Nanobody mutations against a pyridoxamine 5'-phosphate oxidase domain protein

A loop aspartate stood out in this site, met in the starting model by a valine, a tyrosine and an arginine from the nanobody. It belongs to the target, a pyridoxamine 5'-phosphate oxidase N-terminal domain-containing protein from the Microgenomates group. All structures and binding outcomes here were predicted by computer, not measured.

Target: MSNKERLFQFFSSHPLMVISTVDANGKPQSAVVGFGQTEKLELFFGTSNTTRKYKNLNANSHVAAVIGWEEATVQYEGEARELVPGEELEQYKEAYYTKSPSSRQFGELPDERFFLITPKWIRYTDVKTHEVFEITL

Starting nanobody: EVQLVESGGGVVQPGGSLRLSCAASGFTFFDRVMYWYRQAAGIERELIASISYDGRTTYVDSVKGRFTISRDNSENTMYLQMNSLRAEDTGLYYCATRGDVDANPTFVWGQGTLVTVSS

A model of the two together, with the target as the first chain:
């Protein structure tokens, strides 16, 4: 199994990530969010347009994330873009709702907004075996 | 703790009116989007109206023009004015808001208030 396939499997088995965004003064702010993933290792999530992360990402697209914190961990750096209503968004939503059916209830809310994160750098670390690999994209 | 308490439900004839209230406590009300849902027997809960922090509203087609959602931020209370009620409006009415937005999103629900429209 390739390292990209291993990462996809890892993301698929983890419902939550910690994302970090920066405010207008460059100060980091973190939150736990549910997410979907693609075979290209993109990350998809929704958030209310009233949140700090929404405001931050519309001003600064850089994001860091951590997925997994028990037996293995992934450090992920990427750039977010807000997805507009349309066919592309609906395909990401349906893939995510397959992973997380309970998240469907939020997708129709008028304040819900959606982001796709494109990866730039990913590091996988197995805490027990000390295996490490990186992907630059 | 976050609480939502609905009131104002009752029995009314077709064409009648009711005003529902949703009293909120335990969170910052003025910056939240608030929702009204209803649940008829044997059917899933459906979103019928929403009101944003800045007062913008949405309605499903079946209630548009008959129902009015509003909020009073000084009283931490949301309202649903229901006019021209029909038999199909019968059901449990719930207010809702999002829970902890920094974790997997969940709803906070009230207990529901029953509206019965009968001839």
């Amino acid at each position: 199994m390739s390292n990209k396939e291993r990462l996809f499997q890892f993301f698929s088995s983890h419902p939550l990530m910690v994302i970090s965004t920066v405010d207008a003064n460059g100060k980091p702010q973190s939150a736990v969010v549910g997410f979907g993933q693609t075979e290209k290792l993109e990350l998809f999530f929704g958030t209310s347009n009233t949140t700090r992360k929404y405001k931050n990402l519309n001003a600064n697209s850089h994001v860091a994330a951590v997925i997994g914190w028990e037996e293995a961990t992934v450090q992920y750096e990427g750039e977010a873009r807000e997805l507009v209503p349309g066919e592309e968004l609906e395909q990401y939503k349906e893939a995510y709702y397959t992973k997380s059916p309970s998240s469907r209830q939020f997708g129709e809310l008028p304040d819900e907004r959606f982001f796709l994160i494109t990866p730039k750098w990913i590091r996988y670390t197995d805490v027990k075996t000390h295996e490490v690999f990186e992907i630059t994209l | 703790e976050v609480q939502l308490v609905e009131s104002g439900g009752g029995v009314v004839q077709p064409g009648g009116s009711l005003r529902l209230s949703c009293a909120a406590s335990g969170f910052t009300f003025f910056d939240r989007v608030m929702y009204w849902y209803r649940q008829a027997a044997g059917i899933e809960r459906e979103l019928i109206a929403s009101i944003s922090y800045d007062g913008r509203t949405t309605y499903v087609d079946s209630v548009k023009g008959r129902f009015t959602i509003s909020r009073d931020n000084s009283e931490n209370t949301m309202y649903l004015q229901m006019n021209s009620l029909r038999a199909e409006d019968t059901g449990l009415y719930y207010c809702a808001t999002r829970g902890d937005v920094d974790a997997n999103p969940t709803f906070v629900w009230g207990q529901g208030t029953l509206v019965t429209v009968s001839s």

Numbering runs sequentially along each chain, not by an antibody scheme. In CDR1, binder V33 rested on that aspartate, target D111, while Y35 hydrogen-bonded to it and touched target L109. In CDR2, Y53 met target T50 and T58 met target P110. CDR3 contributed R98, V101 and F107.

1. T58N, in CDR2, was predicted to be neutral and was not kept. Threonine had rested against target P110, but the mutant could not be placed reliably, leaving the asparagine's contacts unknown.

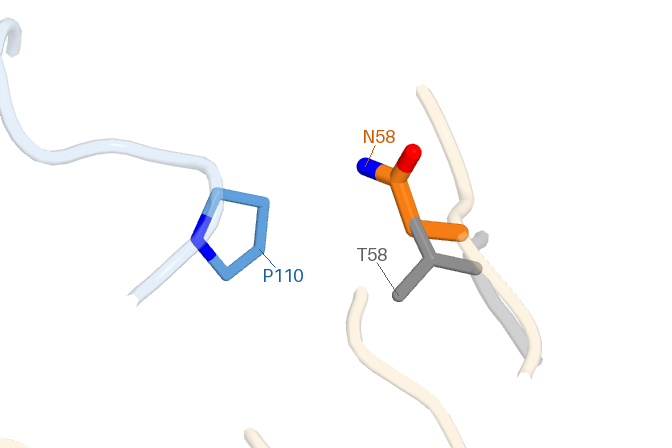
T58N beside target P110, with the old side chain gray, the new one orange and target residues blue. Throughout, dashed lines are the polar contacts of just the one model drawn; the text counts only contacts that most of the models share.

2. V33I, in CDR1, was expected to hurt, so valine stayed. Isoleucine added one carbon to a side chain that had touched target D111. Without a trustworthy model of this complex, the cause remained unclear.

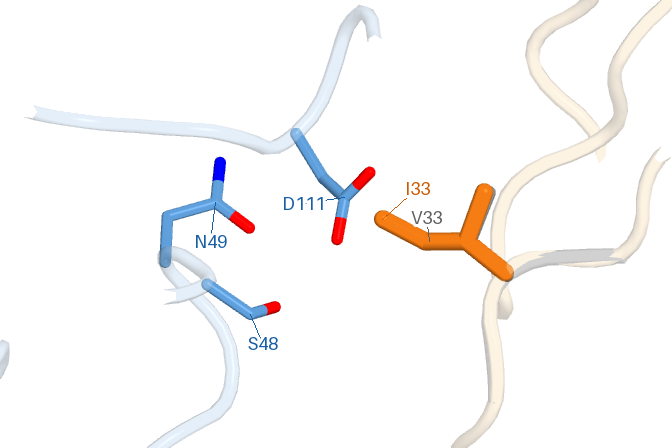
V33I laid onto the earlier design's pose, with target S48, N49 and D111.

3. With V101P in CDR3, predicted affinity increased, and this mutant became the best design so far. Proline kept valine's contact with target T51 and its backbone hydrogen bond to target K53. Next door, binder D102 gained contacts with target T51 and R52, including a hydrogen bond to the R52 backbone. Proline restricts backbone motion, so it may have held the loop in a suitable shape.

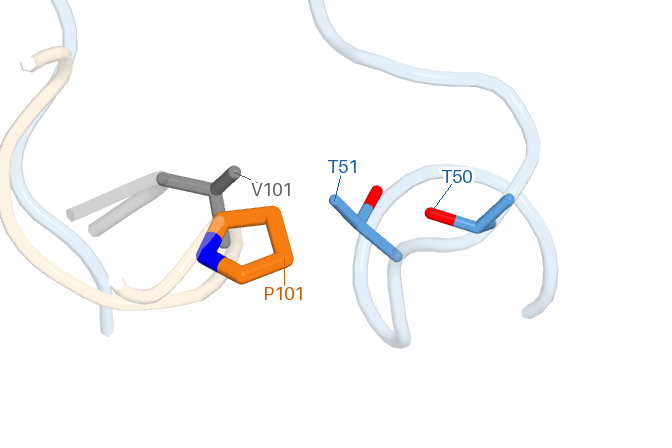
V101P with target T50 and T51.

4. N104F, also in CDR3, made the modelled interaction much stronger and was carried forward. Asparagine had only grazed target V32, whereas phenylalanine lay against both V32 and L16. Covering these nonpolar strand residues probably explained much of the gain. Binder L47 also picked up target L109, and binder P105 reached target V33, although a salt bridge from D102 to target R52 was lost.

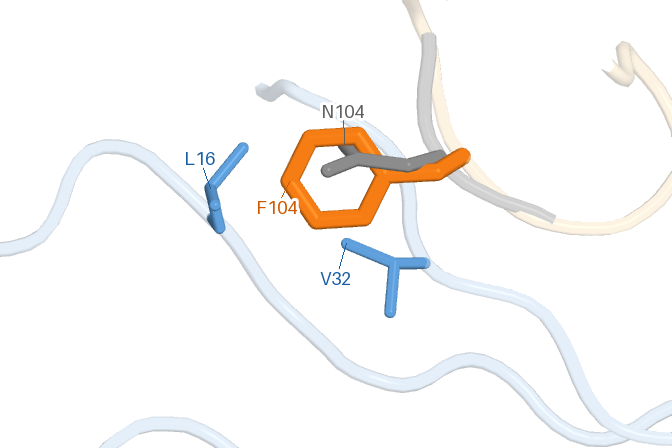
N104F with target L16 and V32.

5. Together, R98S and P101E were expected to reduce affinity sharply, and both were dropped. Binder R98 had formed salt bridges with target D111 and E112, while P101 had sat on target T51. No reliable pose emerged. Removing a positive charge and adding a negative one near an acidic patch could be costly, but the two mutations were not separated.

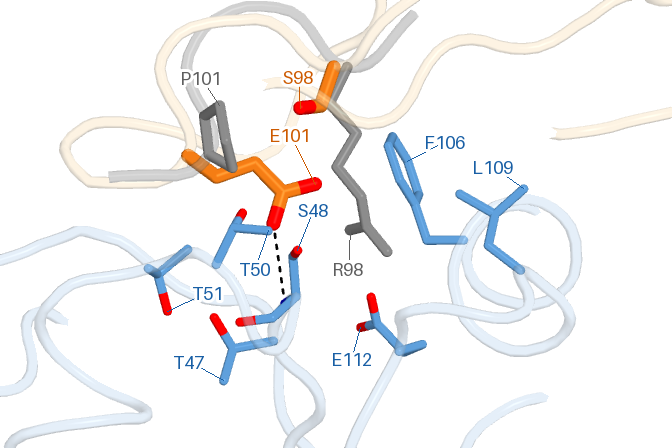
R98S and P101E with target S48, T50, T51, F106, L109 and E112.

6. The pair Y53I and F107L was predicted to be beneficial, giving a new best design so far. In CDR2, isoleucine only brushed target T50, where tyrosine had packed. In CDR3, leucine kept phenylalanine's contacts with the target's helical Q105 and F106 but lost L109. These reduced contacts did not explain the gain, and neither mutation could be credited alone.

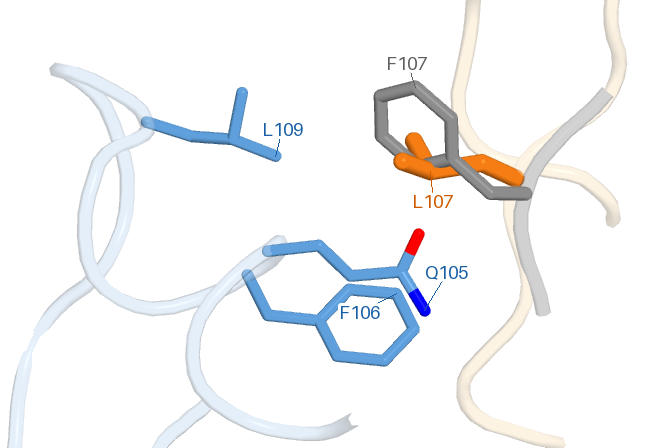
F107L with target Q105, F106 and L109.

7. D102E left predicted affinity about the same, and aspartate was retained. The longer glutamate preserved the contacts with target T51 and R52 and added a salt bridge to R52, while binder P101 slipped off T51. The changes may have cancelled, or that salt bridge may have been worth little, as mutant 4 also suggested.

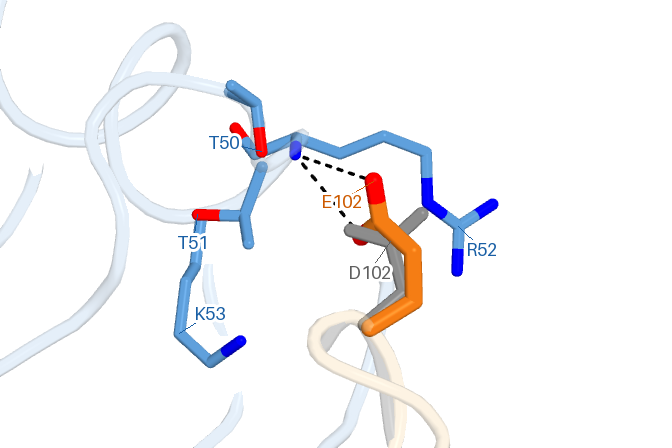
D102E with target T50, T51, R52 and K53.

8. The modelled interaction got weaker with P105F, which was discarded. This CDR3 proline had nestled against target V32, V33 and F106. Phenylalanine kept the last two and traded V32 for L16 and G34, but binder A103 lost its backbone-to-backbone hydrogen bond with target V32. Proline may have supported a loop shape that mattered more than the new packing.

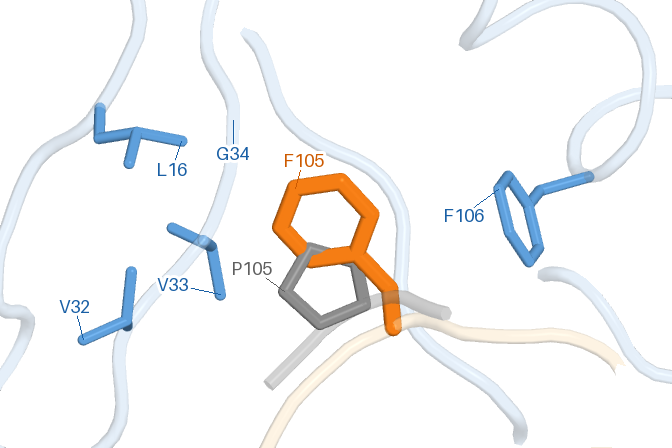
P105F with target L16, V32, V33, G34 and F106.

9. R98N was predicted to be strongly deleterious, so arginine stayed. It had touched target S48 and paired with D111 and E112, whereas the short, uncharged asparagine merely skimmed target F106. Binder P105 also lost target V32 and V33, though I53 gained target T50. Losing the salt bridges was the likeliest cause.

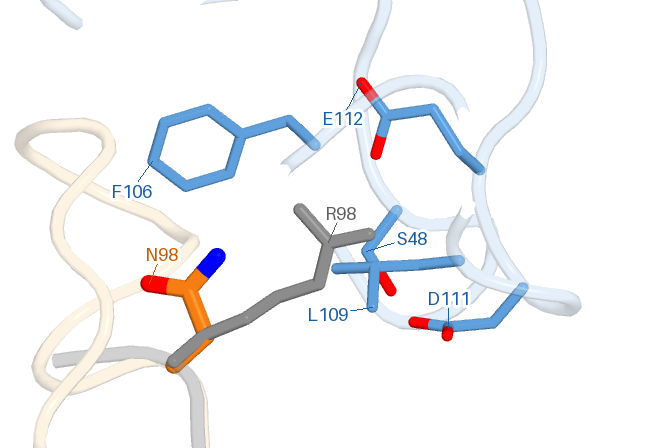
R98N with target S48, F106, L109, D111 and E112.

10. Combining V33Y with L107I was expected to make little difference, and neither was kept. Tyrosine maintained the contact with target D111 and reached T50, while isoleucine met target Q105 and F106 as leucine had. Binder Y37 gained a hydrogen bond to target E108, and R98 touched target L109, with no net benefit. Since tyrosine was tolerated in this pair, bulk alone seemed a poor explanation for V33I.

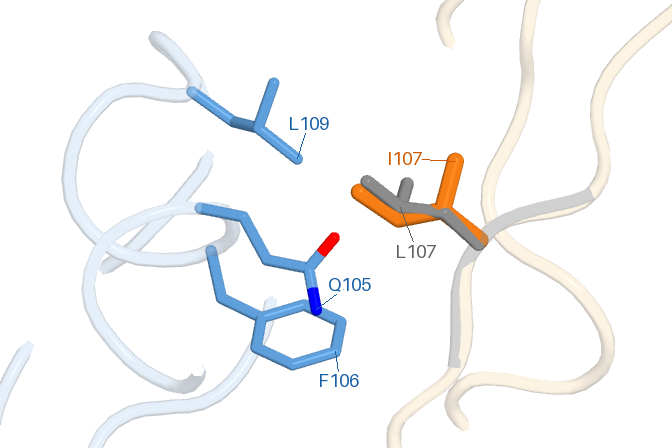
L107I with target Q105, F106 and L109.

11. Predicted affinity decreased steeply with P101I, and proline remained. Isoleucine still touched target T51, but the backbone hydrogen bond to target K53 disappeared, as did binder P105's contact with target V33. Valine had also done worse than proline here, suggesting that backbone shape counted for more than nonpolar bulk.

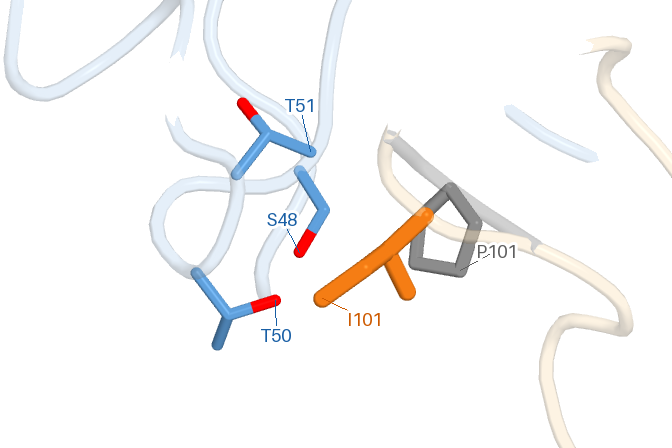
P101I with target S48, T50 and T51.

12. T58I left the modelled interaction essentially unchanged and was not adopted. Isoleucine leaned on target P110 just as threonine had. Together with T58N, this suggested that the threonine's hydroxyl contributed little.

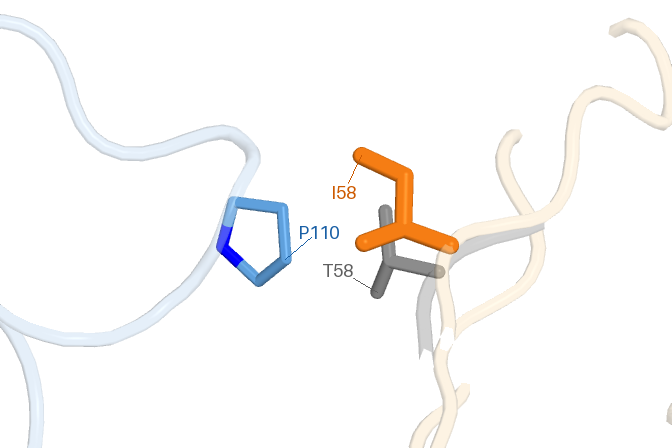
T58I with target P110.

13. R98Y was expected to hurt badly and was rejected. Tyrosine kept the contact with target S48, added F106 and L109, and hydrogen-bonded to E112, but could not reproduce the salt bridges. Binder D102 lost its packing against target T51, and P105 lost target V32 and V33, although Y35 gained packing against target D111. As with asparagine, the missing positive charge probably mattered most.

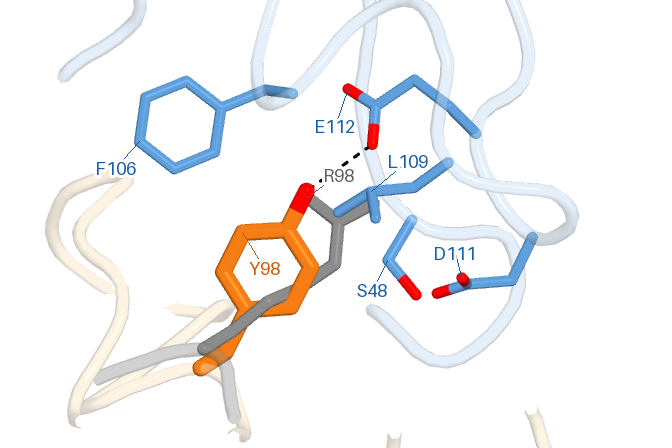
R98Y with target S48, F106, L109, D111 and E112.

14. T106I, in CDR3, was predicted to be neutral, and threonine stayed. Both side chains made only glancing contact with target F106, so a greasier residue apparently had little surface to cover.

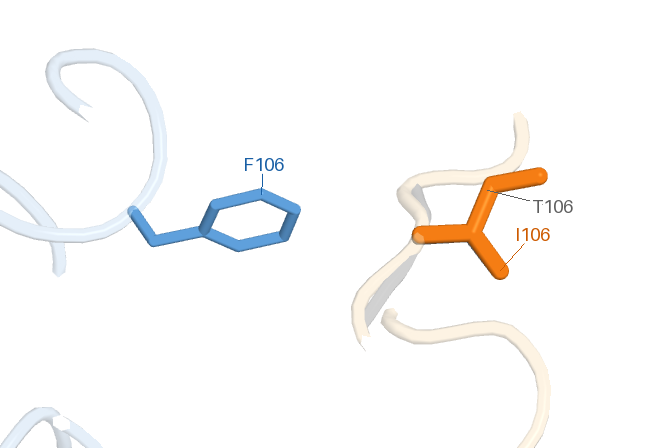
Binder T106I with target F106.

15. With L107M, predicted affinity held steady, and leucine was retained. The flexible methionine stayed on target F106 and exchanged Q105 for L109, seemingly an even trade.

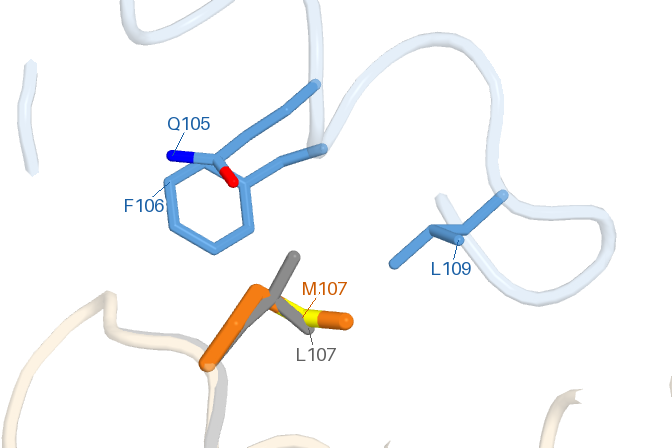
L107M with target Q105, F106 and L109.

16. F104L plus T106A was expected neither to help nor to hurt, and the best design so far stood. Leucine held on to target V32 but not L16, and binder P105 lost target V33. Alanine, like threonine, hardly reached target F106. In this pairing, at least, a nonpolar side chain without a ring seemed sufficient at binder position 104.

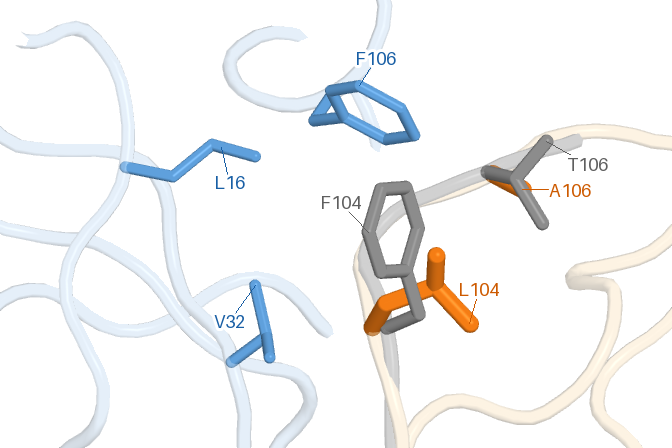
F104L and T106A with target L16, V32 and F106.

17. P105M was expected to reduce affinity and was set aside. Of proline's contacts with target V32, V33 and F106, methionine kept only F106. The backbone hydrogen bond between binder A103 and target V32 vanished, as it had with P105F, again pointing to a structural role for proline.

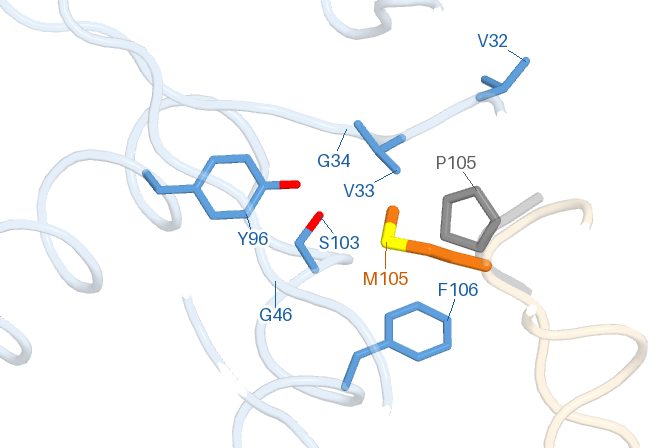
P105M with target V32, V33, G34, G46, Y96, S103 and F106.

The best design overall was mutant 6, carrying Y53I, V101P, N104F and F107L. It had a confidently modelled interface and was predicted to bind far better than the start.

Final nanobody: EVQLVESGGGVVQPGGSLRLSCAASGFTFFDRVMYWYRQAAGIERELIASISIDGRTTYVDSVKGRFTISRDNSENTMYLQMNSLRAEDTGLYYCATRGDPDAFPTLVWGQGTLVTVSS

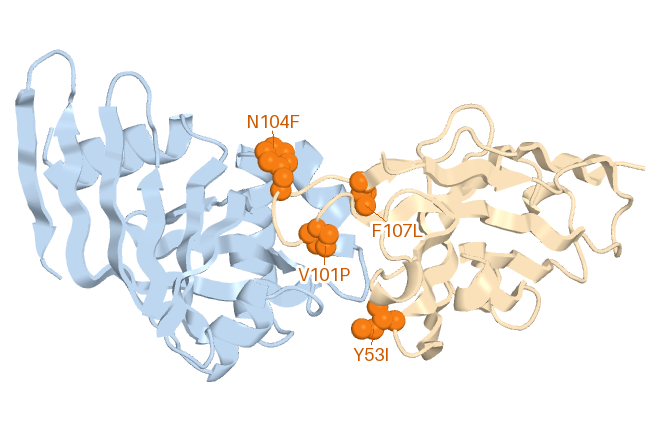
The final complex, with the target pale blue, the binder pale orange and side chains that differ from the start as orange spheres.

The predictions favored an interface carried mainly by CDR3: arginine at binder position 98 facing target D111 and E112, prolines at 101 and 105, and a sizeable nonpolar residue at 104 over target V32. Either acidic residue suited binder position 102 beside target R52, and leucine or a similar nonpolar side chain suited 107 against target F106. Binder positions 58 and 106 tolerated the mutations tried. The changes to avoid were isoleucine at binder position 33, loss of the arginine, and replacement of either proline, even when the new side chain offered fresh contacts.